Our target is N(G),N(G)-dimethylarginine dimethylaminohydrolase.

Target sequence: MFKNAIVRTPSSTMINGLTTSADLGKPNYELALIQHQNYIKALSTCGLEVTVLPDLEQFPDACFVEDVSLLTEQFAVLTCPGAQSRRDEVQEIEPSIQAFFKDRIFRINPPGRLEAGDVLRIDNHFFIGLSERTNKEGAEQLIYLLNQHGYTASVIQLKKFLHLKTGVSYLNNDYVLVSGELINHQAFGHLKQIVVSPEEAYAANCIMINETVLLPKGCPKITHRLSELGFSIIELDMSEFKKLDGGLSCLSLRF

Starting minibinder: DPEREREWEELYEESKELWDAIFAEMEEAQEQGRPGGYYVPARLRAEHPEEFREYDAEFERLQRQ

This is the structural model for those sequences.
Amino acid sequence: MFKNAIVRTPSSTMINGLTTSADLGKPNYELALIQHQNYIKALSTCGLEVTVLPDLEQFPDACFVEDVSLLTEQFAVLTCPGAQSRRDEVQEIEPSIQAFFKDRIFRINPPGRLEAGDVLRIDNHFFIGLSERTNKEGAEQLIYLLNQHGYTASVIQLKKFLHLKTGVSYLNNDYVLVSGELINHQAFGHLKQIVVSPEEAYAANCIMINETVLLPKGCPKITHRLSELGFSIIELDMSEFKKLDGGLSCLSLRF
Amino acid sequence: DPEREREWEELYEESKELWDAIFAEMEEAQEQGRPGGYYVPARLRAEHPEEFREYDAEFERLQRQ
Repeated sequence: MFKNAIVRTPSSTMINGLTTSADLGKPNYELALIQHQNYIKALSTCGLEVTVLPDLEQFPDACFVEDVSLLTEQFAVLTCPGAQSRRDEVQEIEPSIQAFFKDRIFRINPPGRLEAGDVLRIDNHFFIGLSERTNKEGAEQLIYLLNQHGYTASVIQLKKFLHLKTGVSYLNNDYVLVSGELINHQAFGHLKQIVVSPEEAYAANCIMINETVLLPKGCPKITHRLSELGFSIIELDMSEFKKLDGGLSCLSLRF
Repeated sequence: DPEREREWEELYEESKELWDAIFAEMEEAQEQGRPGGYYVPARLRAEHPEEFREYDAEFERLQRQ
């Protein structure tokens, strides 16, 4: 049960954000602001109290707050993003994390690198993707911190995806959405896997907020499949964030 | 801070064998169809008590600073 979310307003400099999808074009800032406001409304509709942080002009990627912190019920972690240009975003969000977690804050320290887009939580177990953005040293620090707080963890070596959650999301009742290299992955062998078609792969990064699944618009096959399984769904236009490799989980910290 | 980073590097070098053992158990759990959520430290800690004690102390020291 989530009660809170932290989001950050995109800055106009987002047009210079990191991307592997440059062929989709540069984001339209005015449209991104509309999409971001609709994302916030969806979180509120799902019952979350949303804290909206101001934009950070010098950090084009700063609206993707997921990568700079990992929040649990017991503690918070300030990450060390693998992308060098994003590392100082951690200092900018730290006061907001302190407002909720006080002294229960820990860090991932260099040479460890970690972006929490690589961290998938299912119940009290955390899967940590090893990627170009999250290295073994960062994963070791996070595993230690999680174990010290009664959580369990494991690693998944990625070959192609930017982040683990690019290709997997947990819903509830043991359902996971999977795409690409994560289809039939042994780590998820005990789960009910719903395969997202290649044409709808963007929907593999979705979020479950309490009783509702947030999905990107334009993915009718997975939307229909989840409706048949009885999920409540809110569809959101995410086109301008997709241009920066950003999915639904990337825009908020939920806790 | 380059000095703090060097201290973390030293911890990784000193703990490589322990972490290799932890990751090996995670891989075994996945191969046996168990979730990767195996809670490893209890058994390995019992087998390597001094090494884990040293690791814990240094980790906590570096984390505080």

Every structure and outcome here is a computer prediction, not a laboratory measurement.

## Trial 1: E9Q and Q30L

The variant with E9Q and Q30L is a better predicted binder than the starting design. Binder position 9 rests against target Pro111 either way. At position 30, glutamine's hydrogen bond to the backbone of target Val155 gives way to leucine lying against Gln186 and Ala187. A nonpolar side chain may suit that patch, but we cannot separate the two mutations. Both carry forward in the running best.

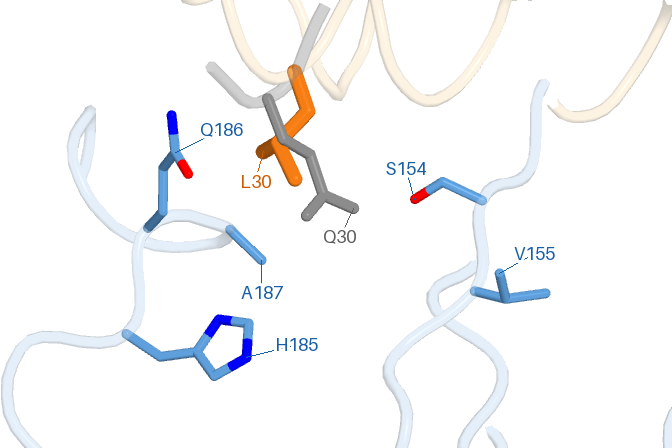
Q30L near target Ser154, Val155, His185, Gln186 and Ala187, with the old side chain gray, the new one orange and the target blue. Throughout, dashed lines are the polar contacts of just the one model drawn; the description keeps to bonds found in a majority of the models.

## Trial 2: R34D

Next comes R34D, and the result is predicted to bind about as tightly as the running best. Neither side chain at this binder loop position holds on to the target, which may be why reversing the charge matters little. We keep arginine.

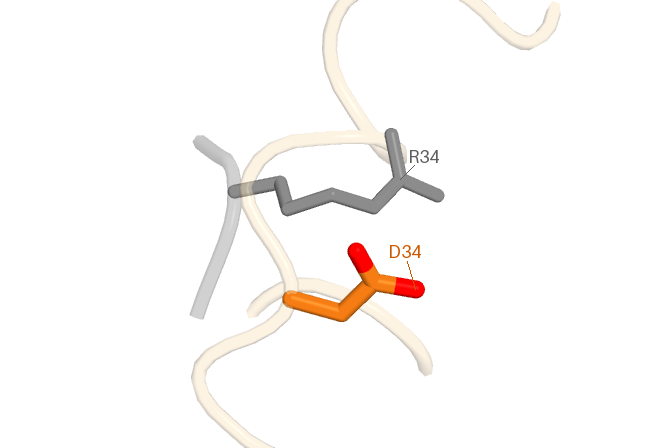
R34D, with no target residue close enough to draw.

## Trial 3: P35G and Q63R

Together, P35G and Q63R underperform the running best in predicted binding. In the binder's second helix, glycine gives up proline's contact with target His190. In the third, arginine still meets target Phe106 but loses glutamine's packing and backbone hydrogen bond with Arg107. Either mutation could be responsible, and neither is kept.

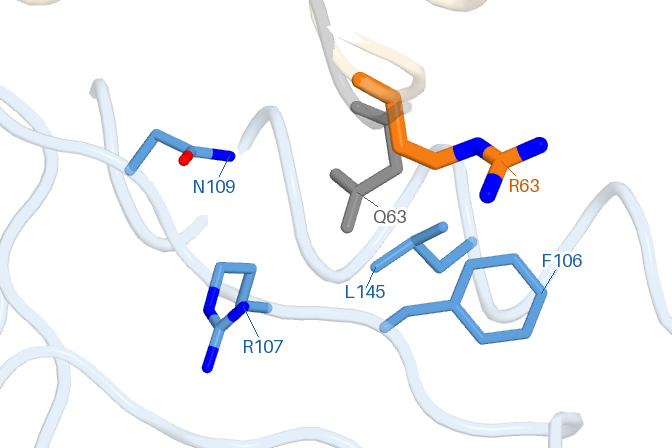
Q63R beside target Phe106, Arg107, Asn109 and Leu145.

## Trial 4: Q63R

For Q63R alone, predicted binding deteriorates relative to the running best. The contacts with target Arg107 vanish again, so this mutation costs something even with binder Pro35 intact. Perhaps a long, positive side chain fits here less well than a neutral amide. Glutamine stays.

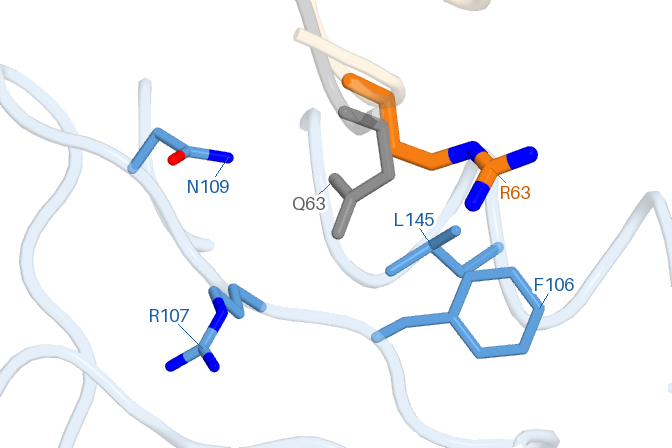
Q63R alone, with target Phe106, Arg107, Asn109 and Leu145.

## Trial 5: P35G and Q63E

Pairing P35G with Q63E sharply reduces predicted affinity compared with the running best. Glycine again lets go of target His190. Glutamate, however, keeps the contact with target Phe106 and the bond to the Arg107 backbone, and adds a hydrogen bond to Asn109. These contacts do not explain so large a drop. The new charge or glycine's flexibility might contribute, and we leave both behind.

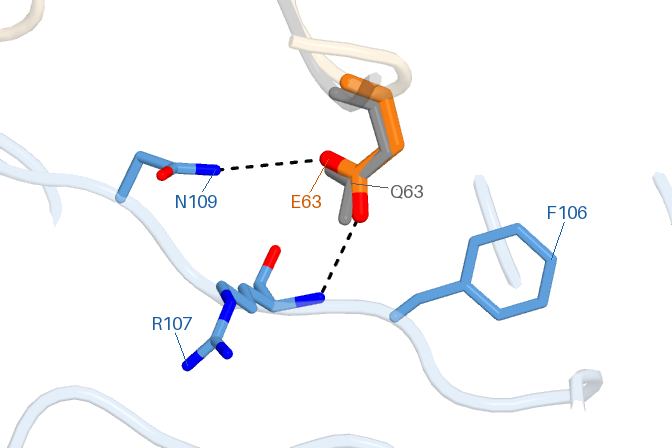
Q63E near target Phe106, Arg107 and Asn109.

## Trial 6: Y12I and Y38T

With Y12I and Y38T, the binder is expected to grip about as well as the running best. In its first helix, Tyr12 lies against target Glu137 and Glu140, whereas isoleucine meets Pro111 and Glu137. In its second, Tyr38 only grazes the target, while threonine hydrogen-bonds to target His125 and leans on Thr152. The rearrangement brings no net gain and is not kept.

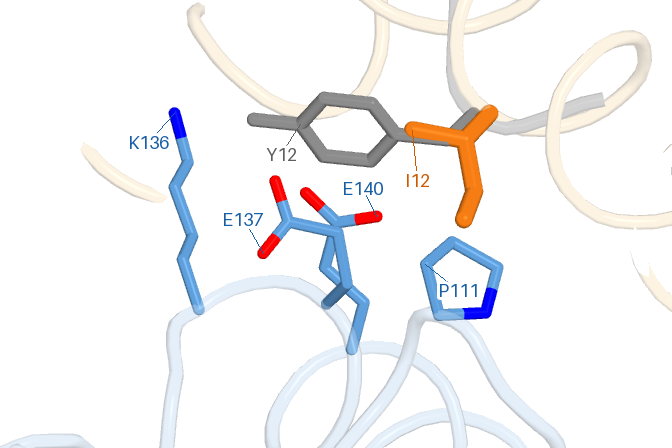
Y12I among target Pro111, Lys136, Glu137 and Glu140.

## Trial 7: Y38F and Q63L

The variant with Y38F and Q63L is a far worse predicted binder than the running best. Binder Phe38 settles against target Thr152, but Leu63 merely brushes target Arg107 and Leu145, losing both Phe106 and the backbone hydrogen bond. Leucine's side chain cannot make that bond, so it is the likelier culprit, though it is not tested alone. We keep neither.

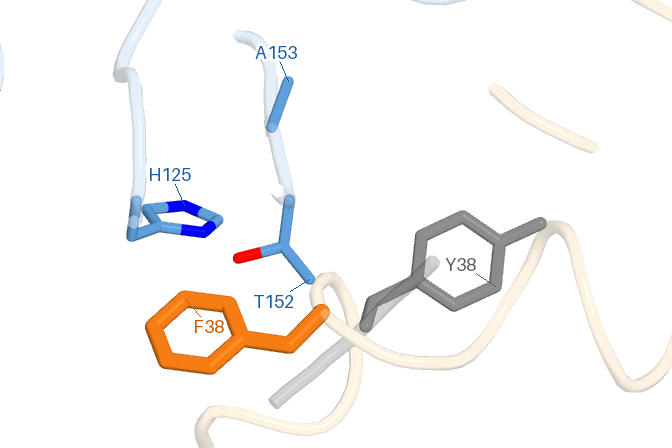
Y38F beside target His125, Thr152 and Ala153.

## Trial 8: Y12F

Now take Y12F, whose modelled binding is about as tight as the running best's. Without its hydroxyl, the binder's ring stays on target Glu137 and exchanges Glu140 for Pro111 and Gln141. The hydroxyl appears dispensable, but the running best stands.

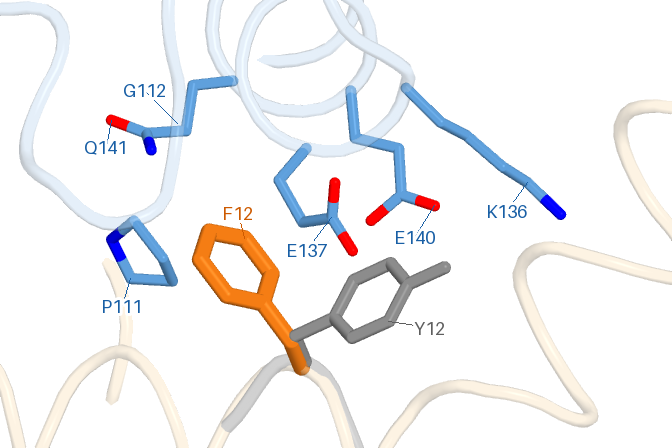
Y12F with target Pro111, Gly112, Lys136, Glu137, Glu140 and Gln141.

## Trial 9: P41Y

P41Y outperforms the running best in predicted binding. Proline, in the binder's second helix, has no lasting target contact, while tyrosine reaches Ile143 and Asn147 on a target helix. Elsewhere, binder Arg34 gains a salt bridge to target Asp174 and contact with His190, and binder Tyr38 meets target Phe127. The large ring plausibly fills unused space, and removing proline may also let the helix settle differently. This becomes the running best.

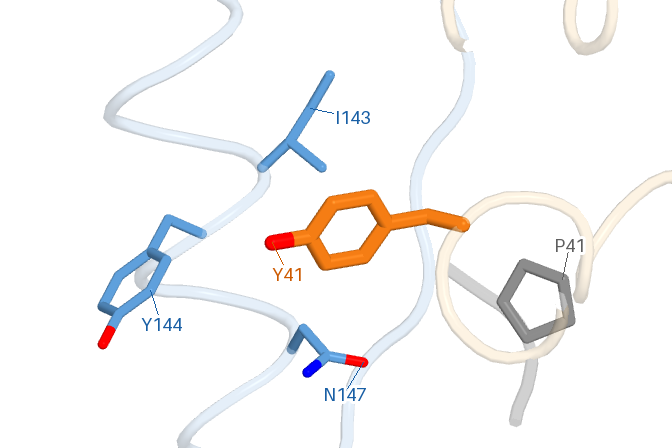
P41Y near target Ile143, Tyr144 and Asn147, with the old binder laid onto the new pose.

## Trial 10: W19F and Y38A

For W19F with Y38A, computed binding weakens relative to the running best. Trp19, in the binder's first helix, spans target Glu140 and Ile143; the smaller phenylalanine reaches only Glu140. Binder Tyr38 by now nestles against target His125, Phe127 and His190, hydrogen-bonding to the last, and alanine trades all that for Thr152. Either loss of bulk could matter, and both mutations are dropped.

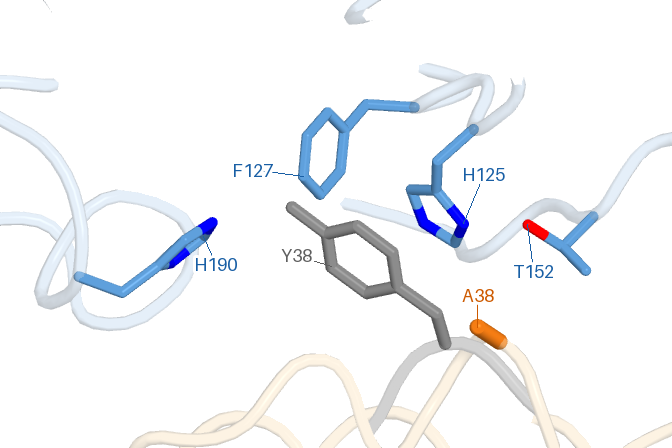
Y38A among target His125, Phe127, Thr152 and His190.

## Trial 11: M26I

M26I lowers predicted affinity compared with the running best. Methionine, in the binder's first helix, touches target Ile143 and Ser154, while isoleucine keeps only Ser154. Trial 2 loses that same contact without penalty, so the explanation is incomplete; isoleucine's branching near the backbone may also suit this helix less well. Methionine stays.

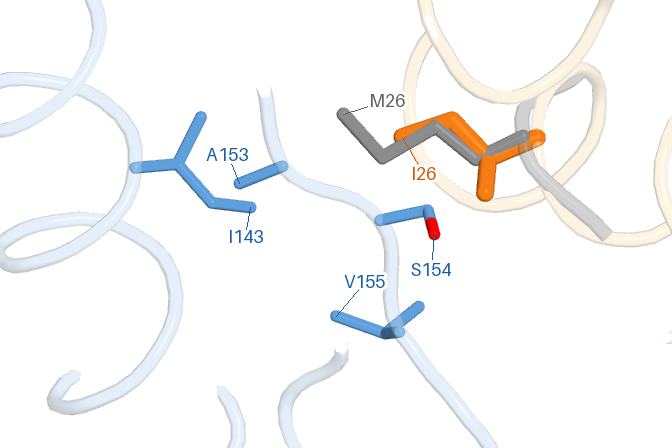
M26I beside target Ile143, Ala153, Ser154 and Val155.

## Trial 12: Y12H

With Y12H, the predicted grip is about the same as the running best's. Binder Tyr12 rests against target Glu137 and Glu140, and histidine hydrogen-bonds to both. Such bonds may do little more than replace bonds to water. The mutation is not kept.

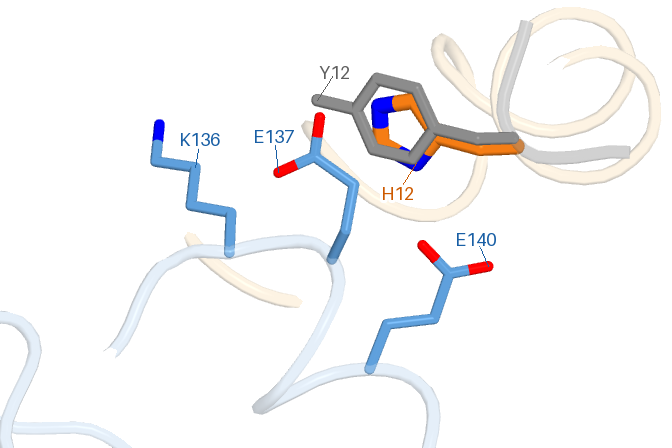
Y12H near target Lys136, Glu137 and Glu140.

## Trial 13: D1S

The D1S variant is predicted to be about as good a binder as the running best. Neither aspartate nor serine at the binder's tip engages the target steadily, which probably explains the indifference. We stay with aspartate.

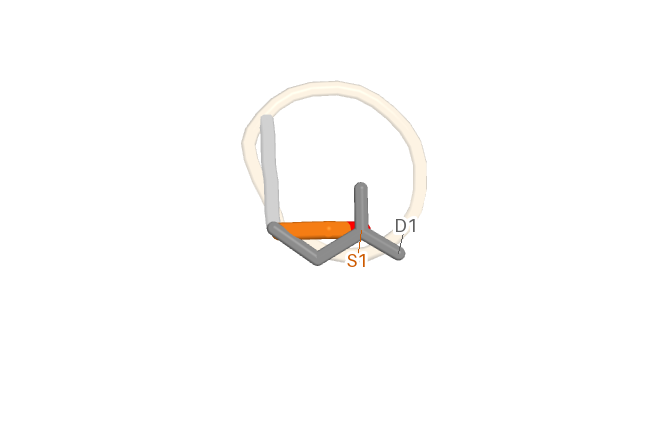
D1S, with no target residue within drawing range.

## Trial 14: G37D

Turning to G37D, we get a design expected to bind about as tightly as the running best. This position in the binder's second helix makes no stable target contact before or after. Nearby, binder Pro35 picks up target Ala187 while binder Arg34 loses its bridge to target Asp174, with no evident net effect. Glycine stays.

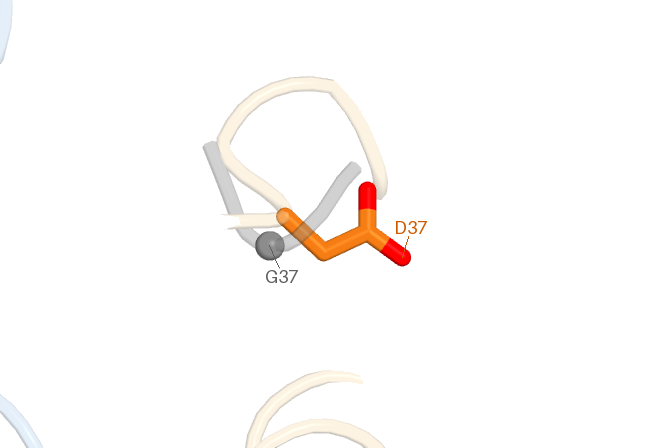
G37D, with no target residue near enough to show.

## Trial 15: R34D and Y38A

R34D with Y38A roughly matches the running best in predicted binding. Binder position 34 loses salt bridges to target Asp123 and Asp174, and position 38 gives up target Phe127 and His190, leaving only glancing contacts. Those interactions look valuable, so the contacts do not explain the tie. It does point toward W19F as the cause in trial 10, without isolating it. Neither mutation carries forward.

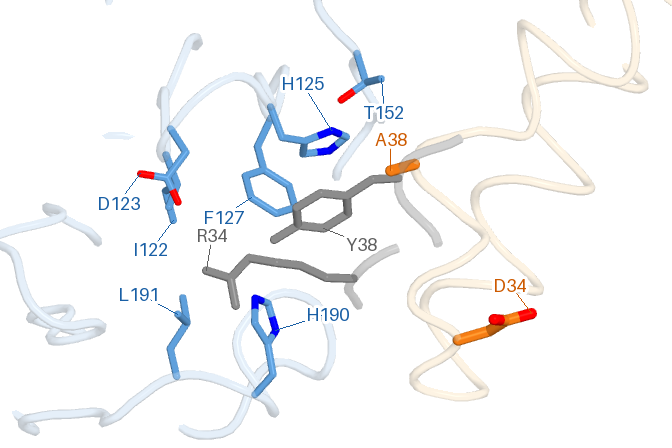
Y38A and R34D with target Ile122, Asp123, His125, Phe127, Thr152, His190 and Leu191.

## What the target wants

The best design overall comes from trial 9 and carries E9Q, Q30L and P41Y. It is predicted to bind far better than the start, with a confidently modelled interface.

Final sequence: DPEREREWQELYEESKELWDAIFAEMEEALEQGRPGGYYVYARLRAEHPEEFREYDAEFERLQRQ

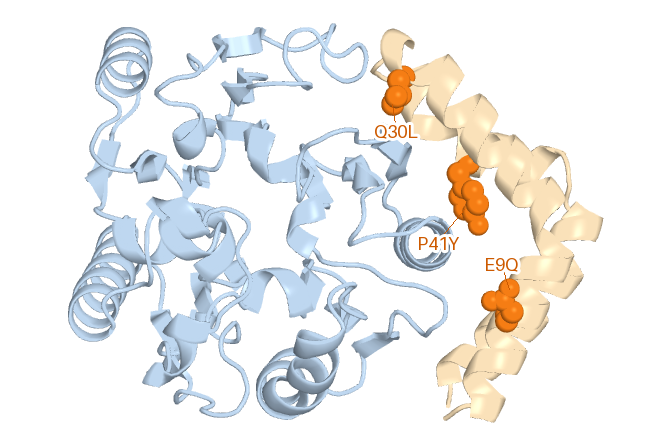
The final complex, with the target pale blue, the binder pale orange and the E9Q, Q30L and P41Y side chains as orange spheres.

The predictions favor large aromatic and nonpolar side chains along the target helix bearing Glu140, Ile143 and Tyr144. Binder Trp19, Met26 and Tyr41 supply them, alongside the untested Trp8, Phe23, Tyr55 and Phe59. They also favor leucine at binder position 30, at least when paired with Gln9, and neutral, polar glutamine at 63, where it can reach the backbone of target Arg107.

Binder position 12 tolerates several side chains, and the contacts at 34 and 38 appear expendable. The predictions argue against isoleucine at 26 and arginine at 63 and, from paired mutations only, against glutamate or leucine at 63, glycine at 35 and a smaller ring at 19.